# Side-chain changes in an antibody Fv modelled against a phosphopantetheine-binding protein

Target, a phosphopantetheine-binding protein from Actinomycetes (possibly one domain): MNREQTVEHIRVALSKVLDREIAQLSEDVRLVEDLSLDSTSVIELLMALEDIMGVELDVEDLQPEVFETVASLADYLVT

Starting Fv: VH: EVQLVESGGGLVQPGGSLRLSCAASGFTSRSYNAHWVRQAPGKGLEWVASIFALLDRTYYADSVKGRFTISADTSKNTAYLQMNSLRAEDTAVYYCARVGSYLALDYWGQGTLVTVSS VL: DIQMTQSPSSLSASVGDRVTITCRASQSIKDHLAWYQQKPGKAPKLLIYSADNLDSGVPSRFSGSRSGTDFTLTISSLQPEDFATYYCQQYNSEPYTFGQGTKVEIK

In silico complex, binder last:
């Protein structure tokens, strides 16, 4: 899966979690600070990504830094 | 089987400190997403603090901000609540509870009593 | 802060009755609402998550529903073991507030 596809999946998942359309998503967007996501919403974002991508993410590989920005999340997901 | 066991409660004078522990078994370090919830005698449930260890984030009720600190030690599968500058109104049974995969509190400990009294 | 207004504060009912408890959120919380049961001297127990999903092992006489910011817990046929206090909680955003509780007493 290429990075452009991955960022698109993140945009779609975020649109679902925020219950609004996000037309453009910069990779330097901070999930909590810029989008005002509560920590429960960040966990919900993970679940939405698993559904969209049709995979189960390995939670033992997750570090808190993965959820800082769209870029860090995309870096994790392209592997 | 998931199990949470609180400890560290007791009698303490106003202005004193206690550290509560919540030892968890039956789940991995991701399950350190937890709340502390307290219940004063004869009263309802009050959310106190949360740790989302997966996200390295903590939150506090206004009534305890600056006095209480929530933390976790993943090597011991244990969450902590450090309670400083205790007041009589902090008297309660303190529960720890796990944030489950559907984000609700799916497992609770049996609670530990904290009494703040002269 | 999101306020959770739970009603009634208490009720008395007979075995076999249909019991309804409501919670209203002061603003949207989507489906991020849970119901808990607490018996005297015991820790709370999760009944319902995501407004209307029964937790594993919860009897089917319990159900939840949502209409906008109004949430309902229903016990379709009250049993003696359902004598308890029930709490709603929102987990949409901090502070993760509880309703004040509803004590259900059996006549």
């Amino acid at each position: 899966m290429n990075r452009e596809q991955t960022v698109e999946h993140i945009r779609v998942a975020l649109s679902k979690v925020l219950d609004r359309e996000i037309a453009q998503l910069s990779e330097d967007v901070r999930l909590v600070e810029d989008l005002s996501l509560d920590s429960t919403s960040v966990i919900e974002l993970l679940m939405a990504l698993e559904d969209i991508m049709g995979v189960e993410l390995d939670v033992e590989d997750l570090q808190p830094e993965v959820f800082e920005t769209v870029a860090s999340l995309a870096d994790y997901l392209v592997t | 089987e998931v199990q949470l066991v609180e400890s560290g409660g007791g009698l303490v004078q106003p202005g004193g400190s206690l550290r509560l522990s919540c030892a968890a078994s039956g789940f991995t370090s991701r399950s350190y997403n937890a709340h502390w919830v307290r219940q004063a005698p004869g009263k309802g449930l009050e959310w106190v603090a949360s740790i989302f260890a997966l996200l390295d984030r903590t939150y506090y009720a206004d009534s305890v901000k600056g006095r209480f600190t929530i933390s976790a030690d993943t090597s011991k599968n244990t969450a902590y609540l450090q309670m400083n500058s205790l007041r009589a109104e902090d008297t309660a049974v303190y529960y720890c509870a796990r944030v489950g995969s559907y984000l609700a509190l799916d497992y609770w400990g049996q609670g530990t009593l904290v009494t703040v009294s002269s | 802060d999101i306020q959770m207004t739970q009603s009634p504060s208490s009720l008395s009912a007979s075995v076999g009755d249909r019991v309804t408890i409501t919670c209203r959120a002061s603003q949207s919380i989507k489906d991020h609402l849970a119901w808990y049961q607490q018996k005297p001297g015991k820790a709370p127990k999760l009944l319902i998550y995501s407004a209307d999903n029964l937790d594993s092992g919860v009897p089917s006489r319990f159900s939840g529903s949502r209409s906008g910011t109004d949430f309902t817990l229903t016990i379709s046929s009250l049993q003696p073991e359902d004598f308890a206090t029930y709490y709603c909680q929102q987990y949409n955003s901090e502070p993760y507030t509880f309703g004040q509780g509803t004590k259900v007493e059996i006549k």

The site combined a hydrophobic, largely helical surface (target V42, I43, L46, M47, V59, L62, P64 and F67) with polar D38, S39, T40 and E44. Initially, the heavy chain made mostly nonpolar contacts, while the light chain hydrogen-bonded to target V17, D38, T40 and E44. Numbering is sequential along each chain, not by an antibody scheme.

All structures and changes in binding described here were computed, not measured. Each step modified the parent sequence, the best design up to that point, and was compared with it.

## 1. Heavy-chain N33I

Heavy-chain N33, in CDR-H1, only grazed target I43. Replacing it with isoleucine was predicted to boost binding greatly, and the variant became the parent sequence. I33 packed against target I43, probably suiting that aliphatic side chain better than a polar amide had. Heavy-chain R30 also gained a salt bridge to target E50.

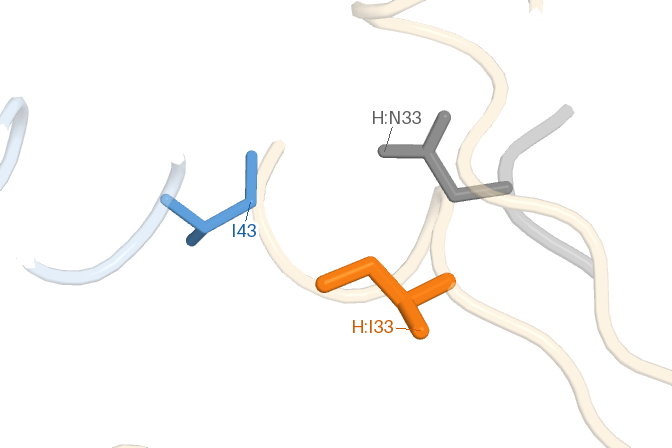
Heavy-chain N33I beside target I43, with the old side chain gray, the new one orange and target residues blue. Dashes in these pictures mark polar contacts in a single prediction; the description keeps to bonds found in a majority of the models.

## 2. Heavy-chain R30K/S31L, light-chain K30R

In CDR-H1, R30 paired with target E50 and S31 had no steady contact; in CDR-L1, K30 rested against target L18. The variant was a better predicted binder, and all three changes were carried forward.

Heavy-chain K30 formed salt bridges with target E50 and E56, hydrogen-bonded to the L57 backbone and contacted V59, while heavy-chain L31 reached target I43. Light-chain R30 paired with target E44 and hydrogen-bonded to S41 and the V17 backbone. Charge pairing and hydrophobic burial may both have contributed.

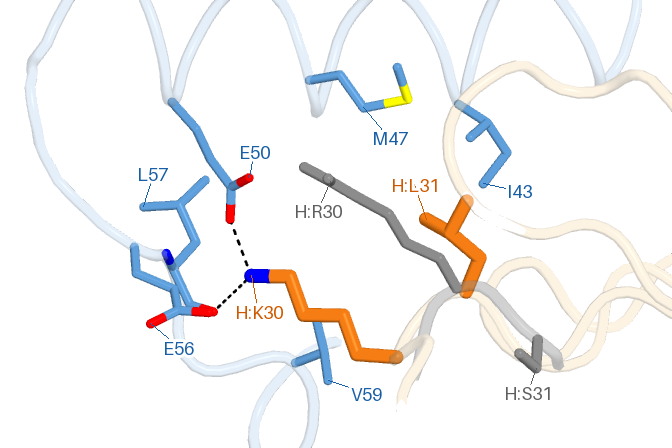
Heavy-chain R30K/S31L with target I43, M47, E50, E56, L57 and V59.

## 3. Heavy-chain S101E

Heavy-chain S101, in CDR-H3, lay at the edge of contact with target M47. Glutamate here was predicted to destabilize the complex severely and was discarded. E101 found no steady partner, the pose shifted, and heavy-chain K30 lost target E50, L57 and V59. An unpaired carboxylate may be unwelcome near this hydrophobic, acid-flanked surface.

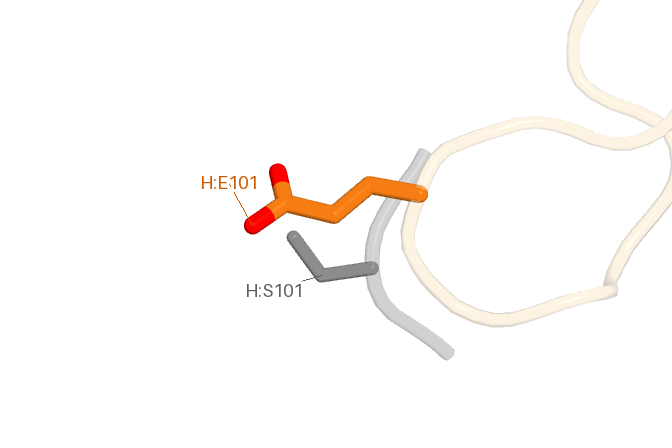
Heavy-chain S101E, with no target residue close enough to be drawn.

## 4. Heavy-chain S101E, light-chain Y91W/Y96W

The change at heavy-chain S101, near target M47, was combined with two in CDR-L3, where the Y91 backbone hydrogen-bonded to target T40 and Y96 to target D38. The combination was expected to reduce affinity, and the parent sequence stood.

Light-chain W91 leaned on target T40 and W96 scarcely reached it, leaving neither hydrogen bond. Light-chain E94 lay near the like-charged target D38. Heavy-chain E101 still grazed target M47, and the contacts did not explain why the penalty was smaller than for S101E alone.

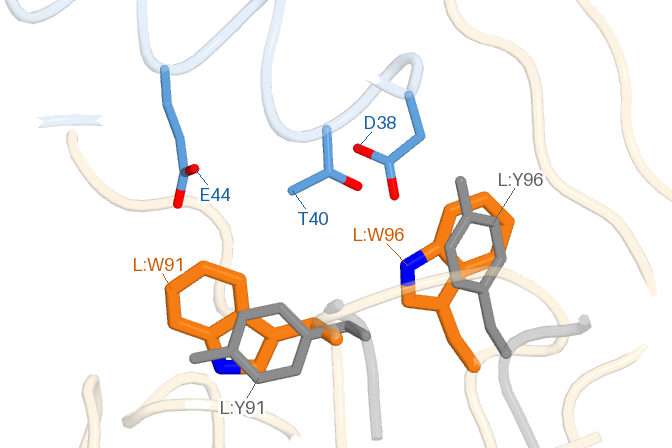
Light-chain Y91W/Y96W with target D38, T40 and E44.

## 5. Heavy-chain I33M, light-chain S93Y/Y96H

Heavy-chain I33 sat against target I43, while light-chain S93 and Y96 both engaged target D38. A far poorer predicted binder resulted, and it was dropped. Heavy-chain M33 contacted target S39 and I43, but light-chain Y93 had no steady partner and H96 hydrogen-bonded to target T40 instead. Light-chain E94 again approached target D38, so repulsion may have replaced favorable contacts, though no single change could be blamed.

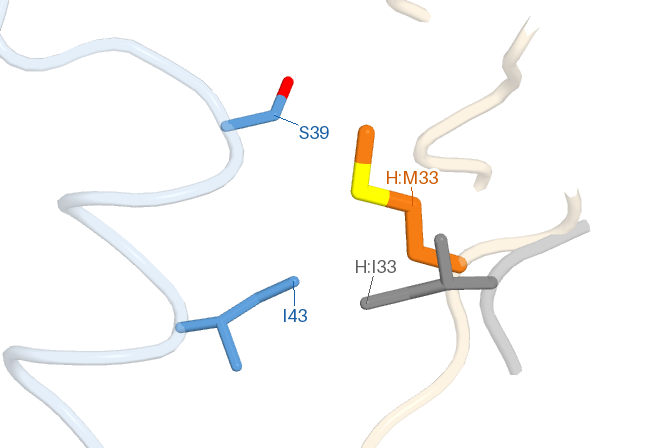
Heavy-chain I33M with target S39 and I43.

## 6. Heavy-chain R57M

Heavy-chain R57, in CDR-H2, brushed target V32, L37, S39 and V42. Methionine was predicted to diminish binding, so arginine stayed. M57 settled against target V32, D38 and S39, but heavy-chain K30 lost E50, L57 and V59. In this background, closer local packing apparently did not offset those losses or the removal of a positive charge near an acidic target.

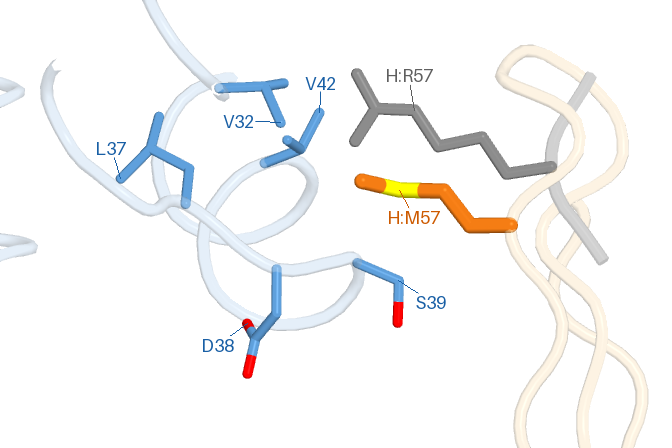
Heavy-chain R57M with target V32, L37, D38, S39 and V42.

## 7. Heavy-chain K30W

Heavy-chain K30 engaged target E50, E56, V59 and the L57 backbone. With tryptophan in its place, a large drop in affinity was expected, and the change was rejected. W30 retained only the contact with target V59. The likely cost was the polar network, which a neutral indole could not reproduce.

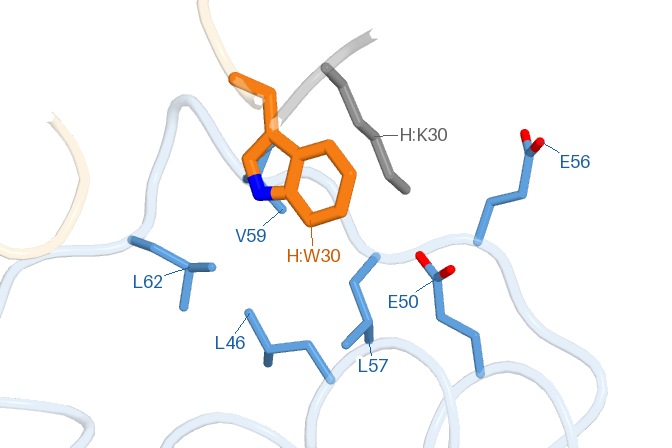
Heavy-chain K30W with target L46, E50, E56, L57, V59 and L62.

## 8. Heavy-chain L54F, light-chain S93P/Y96L

Heavy-chain L54, in CDR-H2, contacted target V59, and light-chain S93 and Y96 met target D38. These changes were predicted to destabilize the complex markedly and were not kept. Heavy-chain F54 reached target I43, L62 and F67, but light-chain P93 hardly met D38 and L96 had no steady contact. Lost CDR-L3 interactions may have outweighed the new packing, or the ring itself may have fitted poorly.

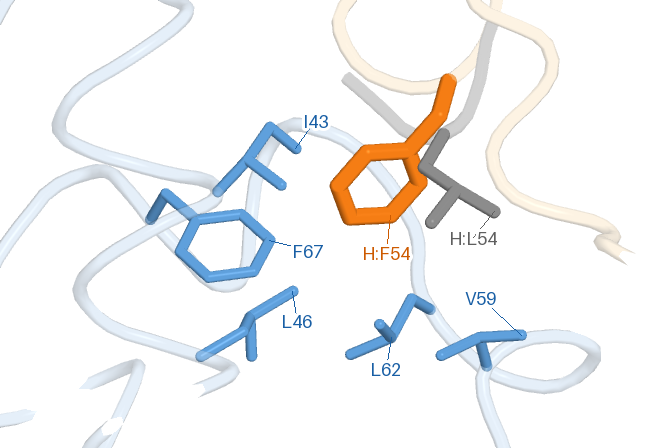
Heavy-chain L54F with target I43, L46, V59, L62 and F67.

## 9. Heavy-chain K30F/L54Y/D56V

Heavy-chain K30 held its polar network around target E50 and E56, L54 touched target V59, and D56 lay against target P64. The variant was a much poorer predicted binder and was set aside. It could not be placed reliably on the target, leaving no contacts to interpret. Losing the lysine was a plausible contributor, given step 7.

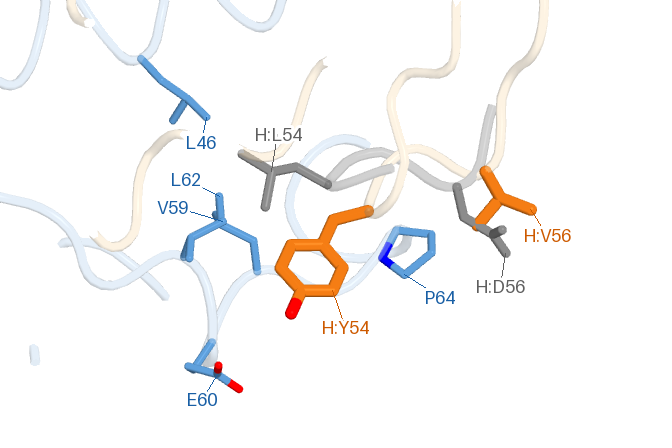
Heavy-chain L54Y/D56V with target L46, V59, E60, L62 and P64.

## 10. Heavy-chain R57M/V99T, light-chain E94Y

Heavy-chain R57 loosely bordered target V32, L37, S39 and V42, and V99, in CDR-H3, had no steady contact. Light-chain E94, in CDR-L3, hydrogen-bonded through its backbone to target D38. Together the changes were predicted to stabilize the complex, giving a new parent sequence.

Light-chain Y94 lay against target D38 and hydrogen-bonded to S39. Heavy-chain M57 packed as in step 6, and T99 still lacked a steady partner. The pose shifted: heavy-chain K30 traded target E50, L57 and V59 for backbone hydrogen bonds to E60 and L62, and heavy-chain L31 gained target L46. Since R57M alone had been unfavorable, the gain apparently needed one or both companion changes. Removing the negative charge beside target D38 was a plausible cause, but was not isolated.

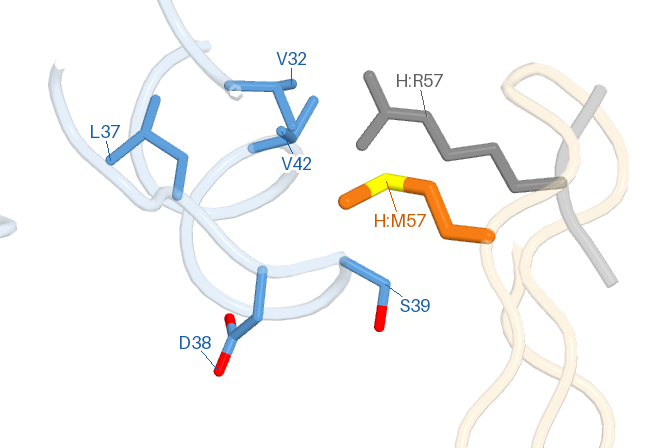
Heavy-chain R57M with target V32, L37, D38, S39 and V42.

## 11. Heavy-chain L31M

Heavy-chain L31 nestled among target I43, L46 and V59. Methionine was expected to reduce affinity, and leucine was retained. M31 touched the same residues, while light-chain R30 lost target D19. The contacts explained little, although branched leucine may fit this patch better than flexible methionine.

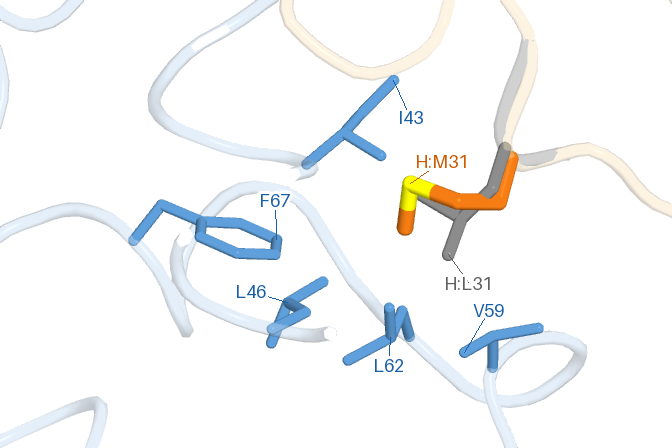
Heavy-chain L31M with target I43, L46, V59, L62 and F67.

## 12. Heavy-chain S29G

Heavy-chain S29, in CDR-H1, skimmed target V59 and E60. Glycine left predicted binding essentially unchanged, and the parent sequence was kept. G29 remained marginally in touch with target E60, suggesting that the serine side chain contributed little.

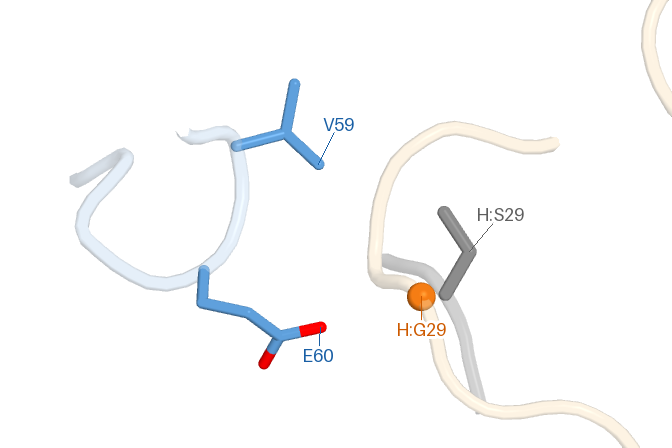
Heavy-chain S29G with target V59 and E60.

## 13. Heavy-chain K30G/I33S/L54F

Heavy-chain K30 hydrogen-bonded to the backbone of target E60 and L62, I33 contacted target S39 and I43, and L54 met target L62 and P64. Replacing them was predicted to diminish binding sharply, and the variant was abandoned. No dependable binding orientation emerged. Removing both the lysine amine and the hydrophobic side chain gained in step 1 may have been responsible, but the phenylalanine could not be excluded.

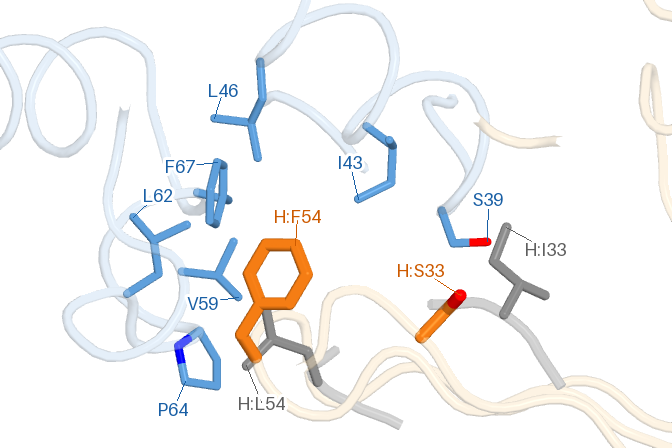
Heavy-chain I33S/L54F with target S39, I43, L46, V59, L62, P64 and F67.

## 14. Heavy-chain S101T/L103F, light-chain R30L

In CDR-H3, S101 grazed target M47 and L103 covered target T40, I43 and E44. Light-chain R30 touched target D19 and paired with E44. This set was expected to reduce affinity substantially and was not adopted.

Heavy-chain T101 and F103 kept their predecessors' partners, but light-chain L30 had no steady contact, and heavy-chain K30 lost its backbone hydrogen bonds. The missing polar interactions offered a likely explanation, though the bulk of F103 may also have mattered.

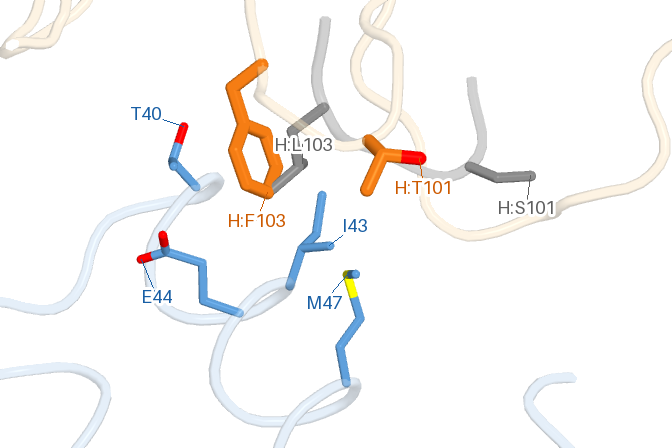
Heavy-chain S101T/L103F with target T40, I43, E44 and M47.

## 15. Heavy-chain L54Y/L55V, light-chain E94Y position changed to histidine (Y94H)

Heavy-chain L54 and L55 together covered target V42, L62, P64 and F67, while light-chain Y94 engaged target D38 and S39. The variant proved a far poorer predicted binder and was discarded. Its position on the target was too uncertain to assign contacts. Reshaping both leucines while shortening the CDR-L3 side chain may have disturbed two parts of the interface at once.

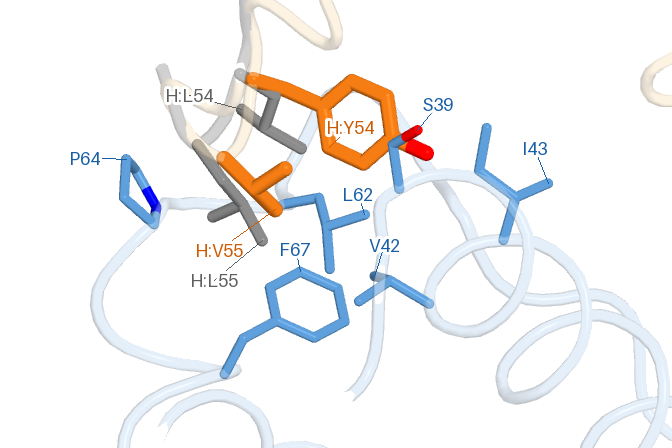
Heavy-chain L54Y/L55V, laid onto the parent sequence's pose, with target S39, V42, I43, L62, P64 and F67.

## Final design and what the predictions favored

The best design came from step 10 and carried heavy-chain R30K/S31L/N33I/R57M/V99T and light-chain K30R/E94Y. It was a far better predicted binder than the starting Fv, with a confidently modelled interface.

Final Fv: VH: EVQLVESGGGLVQPGGSLRLSCAASGFTSKLYIAHWVRQAPGKGLEWVASIFALLDMTYYADSVKGRFTISADTSKNTAYLQMNSLRAEDTAVYYCARTGSYLALDYWGQGTLVTVSS VL: DIQMTQSPSSLSASVGDRVTITCRASQSIRDHLAWYQQKPGKAPKLLIYSADNLDSGVPSRFSGSRSGTDFTLTISSLQPEDFATYYCQQYNSYPYTFGQGTKVEIK

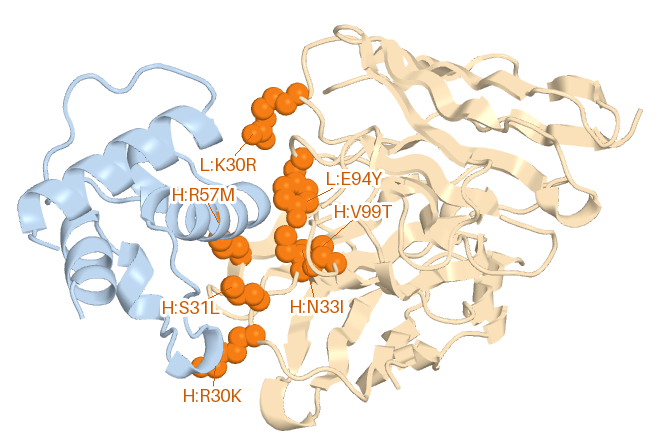
The final complex, with the target pale blue, the binder pale orange and side chains that differ from the start as orange spheres.

The predictions favored aliphatic side chains over the target's hydrophobic surface: heavy-chain I33, L31 and L103 around target I43, alongside heavy-chain F52, with L54 and L55 covering target L62, P64 and F67. Basic residues suited the margins, heavy-chain K30 for backbone carbonyls or nearby acids and light-chain R30 for target E44, which light-chain H32 also bonded. Target D38, S39 and T40 were served by tyrosines at heavy-chain 59 and light-chain 94 and 96. Heavy-chain M57 was favored only in combination.

On their own, glutamate at heavy-chain 101, tryptophan at 30 and methionine at 31 were disfavored. Aromatic residues at heavy-chain 54, replacement of light-chain Y96 and loss of light-chain R30 appeared only in poorer predicted binders, but always alongside other changes, making them less certain things to avoid.